# Side-chain requirements of an antibody Fv against a DUF4314 protein

The site addressed here, on a DUF4314 domain-containing protein from Bacillota, mixes greasy side chains with acidic and amide groups and the backbone of the N-terminus. An antibody must cover the nonpolar surface without stripping the neighbouring polar groups of water and leaving them unpaired. Every structure and outcome below is computed, and none rests on a binding measurement.

Target sequence: MQFPNERQLQALRERYPVGTRIRLIRMADDIAPVPPGMTGSVAIIDDAGNIHMKWDNGRSLALIEGADEFEVISGG

Starting Fv: VH: QVQLQESGPGLVKPSETLSLTCTVSGFSIEFVYLHWVRQAPGKGLEWLGVIIKYFPPHYNTPFTSRLTISVDTSKNQFSLKLSSVTAADTAVYYCARSELVSLAHWGQGTLVTVSS VL: EIVLTQSPDFQSVTPKEKVTITCRASQSVDDNLHWYQQKPDQSPKLLIKHASELESGIPSRFSGSGSGTDFTLTINSLEAEDAATYYCQQSYMTPFTFGQGTKLEIK

Folding the sequences together gives this model.
């Protein structure tokens, strides 16, 4: 497992601040995926670059940029 | 203040399972990377593995078949189990928390001796 | 996996002297190289993170430099309390690895 450097991590956190609204398009390979189309808010980005979510359906599964497909949506 | 403290039996018999718990205070362990590191007497530091809640742990290669790291966020604890121990597993075991992948916070360490 | 080789293994030094410890990685680790101090019967203590960033609370006589494969820890004007073993550690990829350690003793 390779961790992002500090610059890459900072860029990721700037692109997806806490509270950013996201719509899931497709999750890569997961046993219990969040349904496509589900919306949620960014909770935190950890040191490995995983985007931890508070999905509107109560799930907490994280997103991985470049592996999962998602889009930023305008906050409601 | 951030604190980590290892606990568990100090003596384990060969072929049995070494089991340790790290109790954490001053922060929630839900979204942070938590590590186990050990040090055989008179030797250097050896990284064993890392875990974060919601993701599988990553283990150092020699330990992939014997090591289990787990986390219990309701107790603010994470644990280590190392099966089939030998005298070579005698070491001080440390739990640690990383910040931006540097190991910024360490427990005091606990000596585990593997002996008949 | 990435092997870190420190030099020297051991050094006996006089107070107020400048001390240099090196760490060489078997492949580039960018700036993901950290330095720790460990005194007898104590846990390791983070000194320098990301090659050159001084950890909060660490005396300014400690500094770090380097990137890629060659890294240096410098103690400018050694004090008696600096007698310890020093480790470098890479976090570029798992498994994280440590150097073999450099033991400093005071003459």
């Amino acid at each position: 497992m390779q961790f992002p450097n500090e610059r890459q991590l900072q860029a990721l956190r700037e692109r997806y601040p806490v509270g950013t609204r996201i719509r899931l398009i497709r999750m890569a390979d997961d046993i219990a995926p969040v349904p496509p189309g589900m919306t949620g808010s960014v909770a935190i980005i950890d040191d490995a670059g995983n985007i931890h979510m508070k999905w509107d359906n109560g799930r907490s599964l994280a997103l991985i940029e470049g592996a999962d497909e998602f889009e930023v949506i305008s906050g409601g | 203040q951030v604190q980590l403290q290892e606990s568990g039996p100090g003596l384990v018999k060969p072929s049995e399972t070494l089991s340790l718990t790290c109790t954490v205070s001053g922060f929630s362990i839900e979204f942070v990377y938590l590590h186990w590191v050990r040090q055989a007497p008179g030797k250097g530091l050896e990284w064993l593995g890392v875990i974060i809640k919601y993701f599988p742990p990553h283990y150092n290669t020699p330990f992939t078949s014997r090591l289990t790291i787990s986390v219990d966020t309701s107790k603010n604890q994470f644990s280590l189990k190392l099966s089939s121990v030998t005298a070579a597993d005698t070491a001080v075991y440390y739990c640690a928390r990383s910040e931006l992948v540097s190991l910024a916070h360490w427990g005091q360490g606990t000596l585990v001796t593997v002996s008949s | 996996e990435i092997v870190l080789t420190q030099s020297p293994d051991f050094q006996s030094v006089t107070p107020k002297e400048k001390v240099t410890i090196t760490c060489r990685a078997s492949q580039s680790v960018d700036d993901n190289l950290h330095w720790y101090q460990q005194k007898p019967d104590q846990s390791p203590k983070l000194l320098i993170k990301h090659a050159s960033e001084l950890e909060s609370g660490i005396p300014s006589r400690f500094s770090g430099s380097g990137s890629g494969t060659d890294f240096t820890l410098t103690i400018n004007s050694l004090e008696a309390e600096d007698a310890a073993t020093y480790y470098c550690q890479q976090s570029y990829m798992t498994p994280f690895t440590f150097g073999q350690g450099t033991k400093l003793e005071i003459k």

Numbering runs sequentially along each chain and follows no antibody scheme. The starting Fv is the current lead until a variant displaces it.

## 1. Heavy-chain F55E

Heavy-chain F55, in CDR-H2, rests against target N50 and A62. With glutamate in its place, computed binding goes down. The model cannot place the variant reliably, but a carboxylate is probably a poor substitute for the ring's broad packing surface.

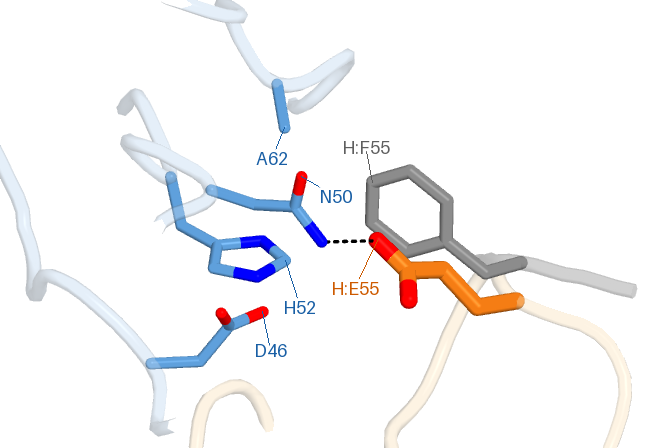
Heavy-chain F55E, with the old side chain gray, the new one orange, and target D46, N50, H52 and A62 blue. Here and below, any dashes link polar atoms that lie close in one sampled model; the text follows the consensus of the predictions, so the two can differ.

## 2. Heavy-chain Y54F

This mutation removes the hydroxyl from heavy-chain Y54, a CDR-H2 residue that only grazes target H52 and S60. The predicted effect is negative. No dependable pose emerges, and although the hydroxyl appears to matter, its sparse contacts do not explain why.

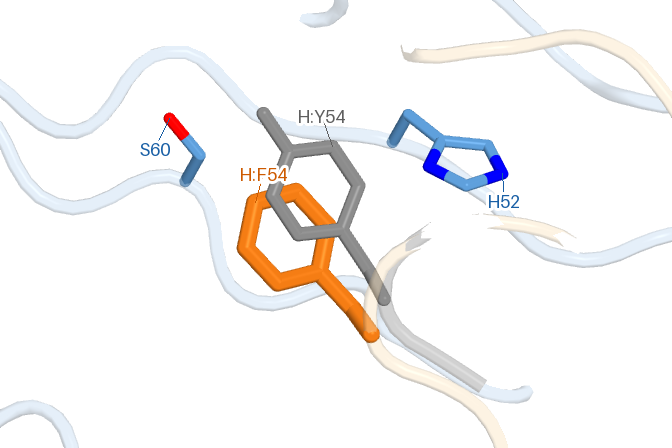
Heavy-chain Y54F beside target H52 and S60.

## 3. Heavy-chain F55T

Threonine replaces the heavy-chain ring that lies on target N50 and A62. The design is predicted to bind worse. Its geometry is uncertain, though a short, branched side chain plausibly cannot span the same surface.

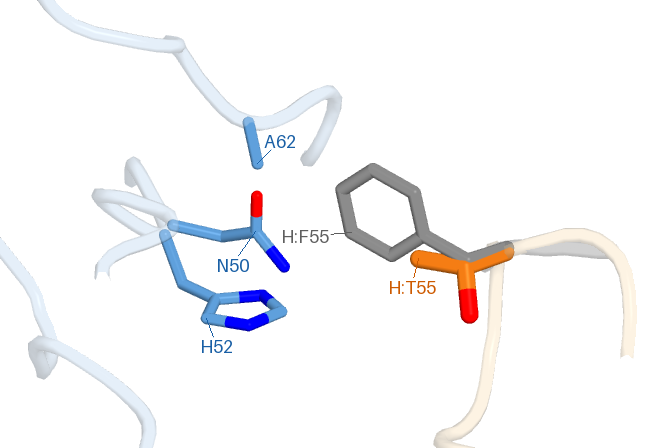
Heavy-chain F55T laid onto the earlier pose, with target N50, H52 and A62.

## 4. Light-chain S91I

Light-chain S91, in CDR-L3, makes marginal contact with target F3. Mutation to isoleucine is predicted to be damaging. The complex is not modelled with confidence, so crowding of the loop by the larger side chain remains a conjecture.

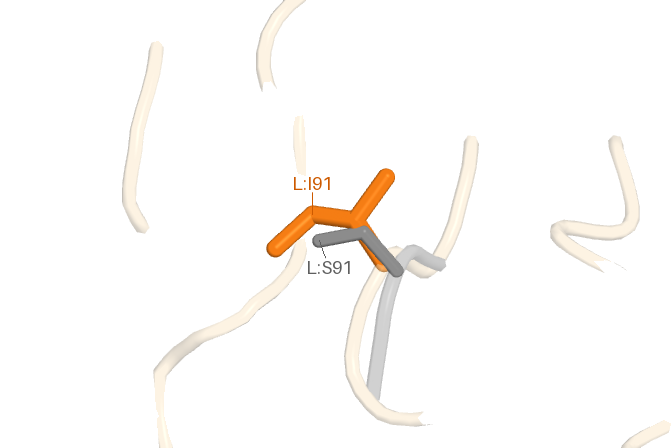
Light-chain S91I laid onto the earlier pose, with no target residue near enough to draw.

## 5. Heavy-chain F55R

Arginine brings length and positive charge to the heavy-chain position where phenylalanine meets target N50 and A62. Computed binding goes down, and the new contacts cannot be assigned. Since acidic, neutral and basic replacements all fall short, loss of the ring is the likeliest common cause.

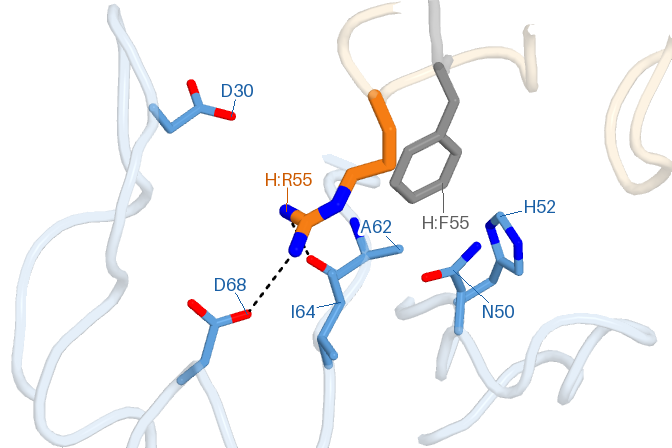
Heavy-chain F55R among target D30, N50, H52, A62, I64 and D68.

## 6. Light-chain T94L

Leucine replaces light-chain T94 of CDR-L3, which lies against target M1 and hydrogen-bonds to its backbone through both main chain and side chain. The predicted effect is negative. No trustworthy pose results, but leucine has no hydroxyl, and losing that bond may loosen the hold on the target's N-terminus.

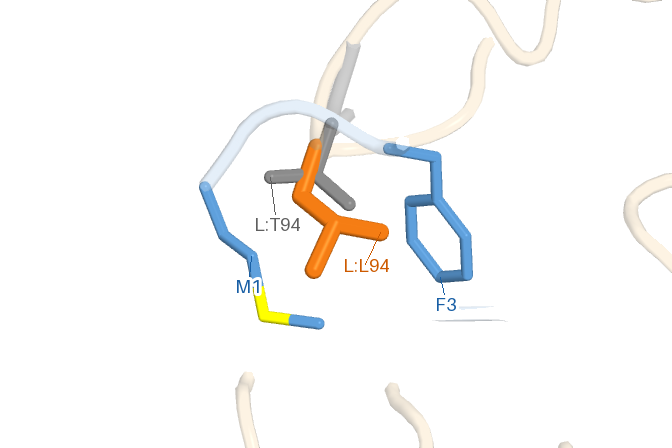
Light-chain T94L with target M1 and F3.

## 7. Light-chain M93N

Light-chain M93, packed against target Q2 from CDR-L3, becomes asparagine. The mutation is predicted to be tolerated, with no clear change, and is not retained. Asparagine merely brushes target M1 and Q2, which suggests that the methionine's packing contributes little.

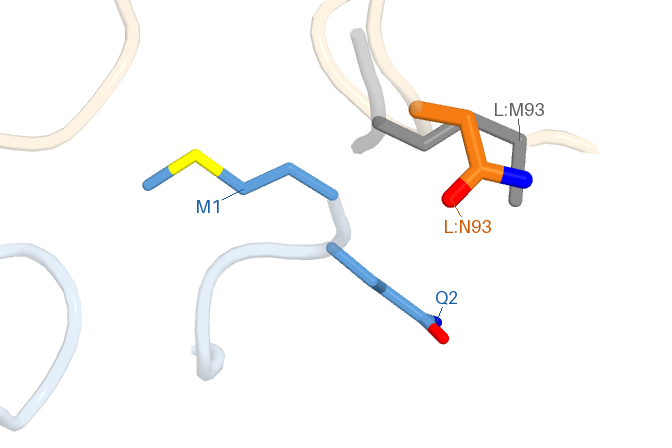
Light-chain M93N near target M1 and Q2.

## 8. Heavy-chain F31L

In CDR-H1, heavy-chain F31 covers target I44 and H52, both on strands. The leucine variant is predicted to bind worse. Its placement is unresolved, but hydrophobicity alone seems insufficient, perhaps because a flat ring better bridges the two residues.

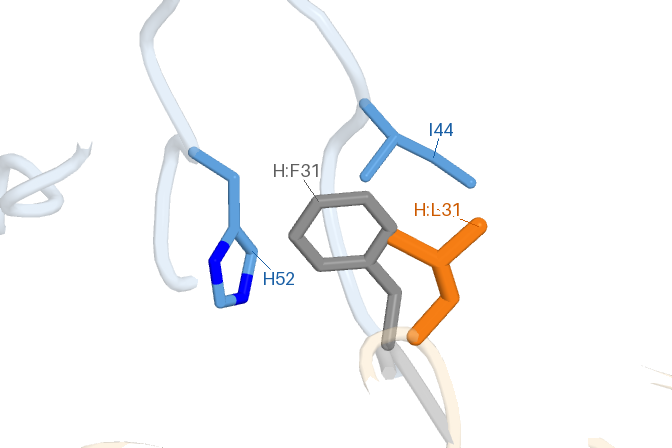
Heavy-chain F31L laid onto the earlier pose, with target I44 and H52.

## 9. Heavy-chain Y33V

Valine replaces heavy-chain Y33 of CDR-H1, which contacts target F3, D46, D47 and A48 and hydrogen-bonds to target N50. Computed binding goes down. The model settles on no reliable arrangement; presumably valine lacks both the reach for this packing and a group to pair with the amide.

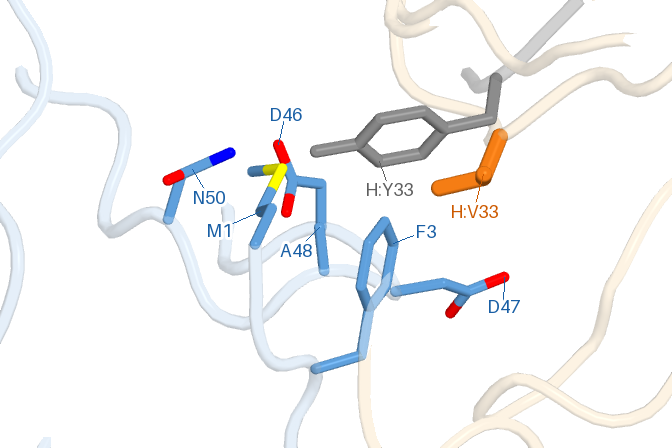
Heavy-chain Y33V with target M1, F3, D46, D47, A48 and N50.

## 10. Light-chain Y92R

Light-chain Y92, in CDR-L3, packs against and hydrogen-bonds to target Q2, while its backbone pairs with that of target F3. Mutation to arginine is predicted to be advantageous, and this design becomes the current lead.

Arginine keeps the packing and the backbone pairing, but trades the bond to target Q2 for an additional one to the backbone of target F3. Its long, flexible side chain carries several donors, and securing the target's main chain twice may steady the N-terminal segment.

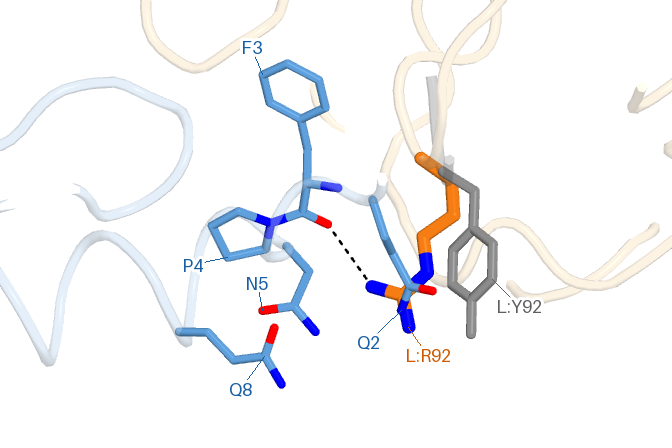
Light-chain Y92R alongside target Q2, F3, P4, N5 and Q8.

## 11. Heavy-chain L100N

Asparagine replaces heavy-chain L100 of CDR-H3, which engages target D47 through a backbone hydrogen bond. Computed binding goes up, and the mutation joins light-chain Y92R in the current lead.

The backbone bond persists, and the new amide hydrogen-bonds to target R13. A small polar residue probably suits these charged surroundings better than leucine does.

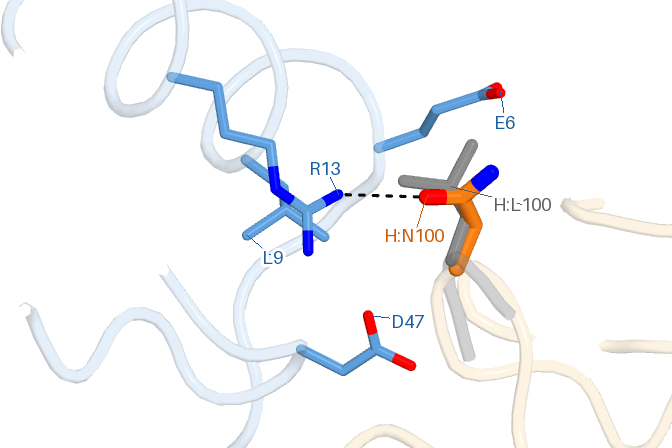
Heavy-chain L100N with target E6, L9, R13 and D47.

## 12. Heavy-chain Y54T

Heavy-chain Y54, in glancing contact with target H52 and S60, is shortened to threonine. The design is predicted to bind worse than the current lead. Threonine makes no lasting contact with the target. Together with the phenylalanine variant, this suggests a role for the whole phenol, possibly in shaping the loop, that the contacts do not reveal.

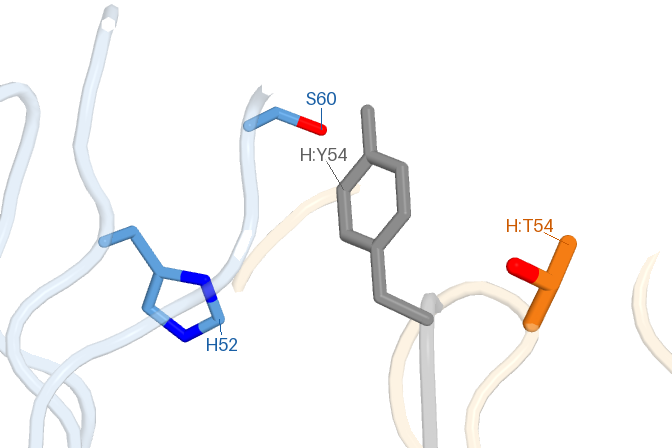
Heavy-chain Y54T beside target H52 and S60.

## 13. Heavy-chain Y33N

In the current lead, heavy-chain Y33 touches target M1, F3, D46, D47 and A48, with hydrogen bonds to D46 and N50. Mutation to asparagine is predicted to be severely damaging.

Asparagine scarcely reaches target D46, D47 and A48, and heavy-chain I52 loses its packing on D46. Heavy-chain S98 gains a hydrogen bond to target D47 and light-chain T94 gains contact with target F3, but these do not compensate. As with valine, the likely deficit is a large ring that fills space while positioning a hydroxyl.

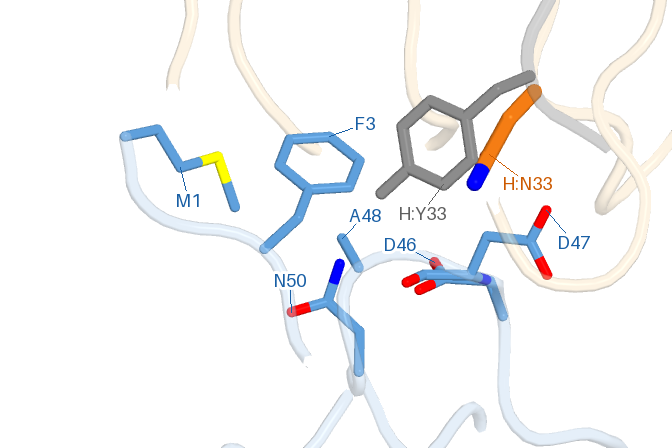
Heavy-chain Y33N with target M1, F3, D46, D47, A48 and N50.

## 14. Heavy-chain S98M

Methionine replaces heavy-chain S98, a CDR-H3 residue in faint contact with target D47. The predicted effect is positive, and the mutation is carried into the current lead.

The new side chain lies against both target F3 and D47. Being long, unbranched and nonpolar, it probably fills space that serine leaves open between these two parts of the target.

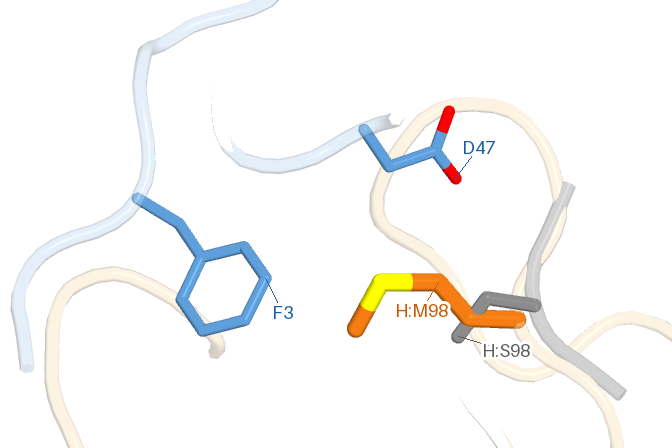
Heavy-chain S98M with target F3 and D47.

## 15. Heavy-chain E99R

Arginine reverses the charge of heavy-chain E99, which skims target D47 from CDR-H3. Computed binding is essentially unchanged, so the current lead stands. Arginine has equally little contact with D47, which may explain the indifference to charge. A salt bridge appears elsewhere, between light-chain D31 and target R7, without evident benefit.

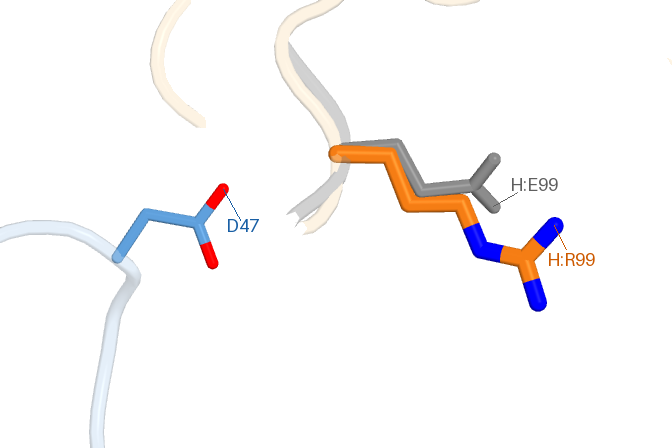
Heavy-chain E99R near target D47.

## 16. Heavy-chain F55Y

This mutation adds a hydroxyl to heavy-chain F55, which in the current lead rests on target N50 and H52. It is predicted to be tolerated but brings no clear gain, and phenylalanine stays. Tyrosine preserves both contacts, supporting the inference that the aromatic ring is what this position needs.

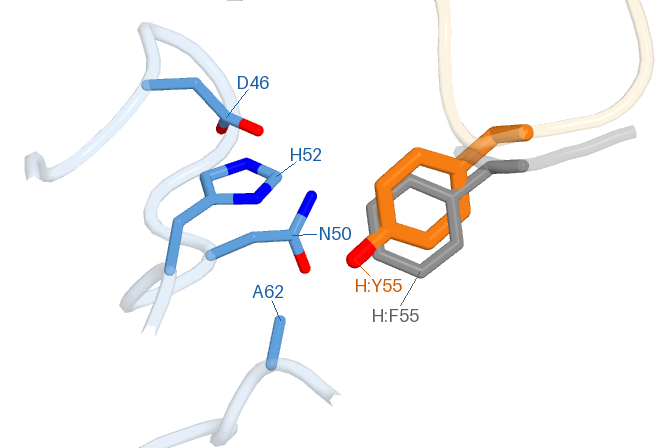
Heavy-chain F55Y with target D46, N50, H52 and A62.

## The preferred design and what the target wants

The best design of the series combines light-chain Y92R with heavy-chain L100N and S98M. It is predicted to bind far better than the starting Fv, and its interface is modelled with confidence.

Its sequence: VH: QVQLQESGPGLVKPSETLSLTCTVSGFSIEFVYLHWVRQAPGKGLEWLGVIIKYFPPHYNTPFTSRLTISVDTSKNQFSLKLSSVTAADTAVYYCARMENVSLAHWGQGTLVTVSS VL: EIVLTQSPDFQSVTPKEKVTITCRASQSVDDNLHWYQQKPDQSPKLLIKHASELESGIPSRFSGSGSGTDFTLTINSLEAEDAATYYCQQSRMTPFTFGQGTKLEIK

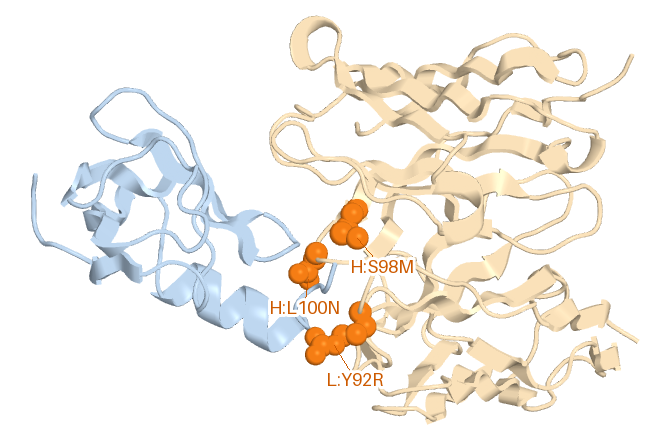
The whole final complex, with the target pale blue, the Fv pale orange and the side chains that differ from the start as orange spheres.

The predictions favor aromatic heavy-chain residues over the target's strands and the loop between them. Heavy-chain Y33 is central, combining broad packing with hydrogen bonds to target D46 and N50. Around it, the preferred heavy-chain residues are phenylalanine at 31, tyrosine at 54 and either ring at 55.

Along the target's N-terminus, they favor side chains that bond to backbone, namely light-chain T94 at target M1 and light-chain R92 at target F3. The ring of F3 is best given nonpolar neighbours, here heavy-chain M98 and V101 and light-chain F96. Target D47 takes backbone hydrogen bonds from heavy-chain positions 100 and 101. Asparagine is preferred to leucine at 100, although its bond to target R13 is absent from the final model and may not be the reason.

Light-chain 93 and heavy-chain 99 appear permissive. The changes to avoid, on these predictions, are replacing the heavy-chain rings with nonaromatic residues, losing the hydroxyl of heavy-chain Y54 or light-chain T94, and putting a bulky branched residue at light-chain 91.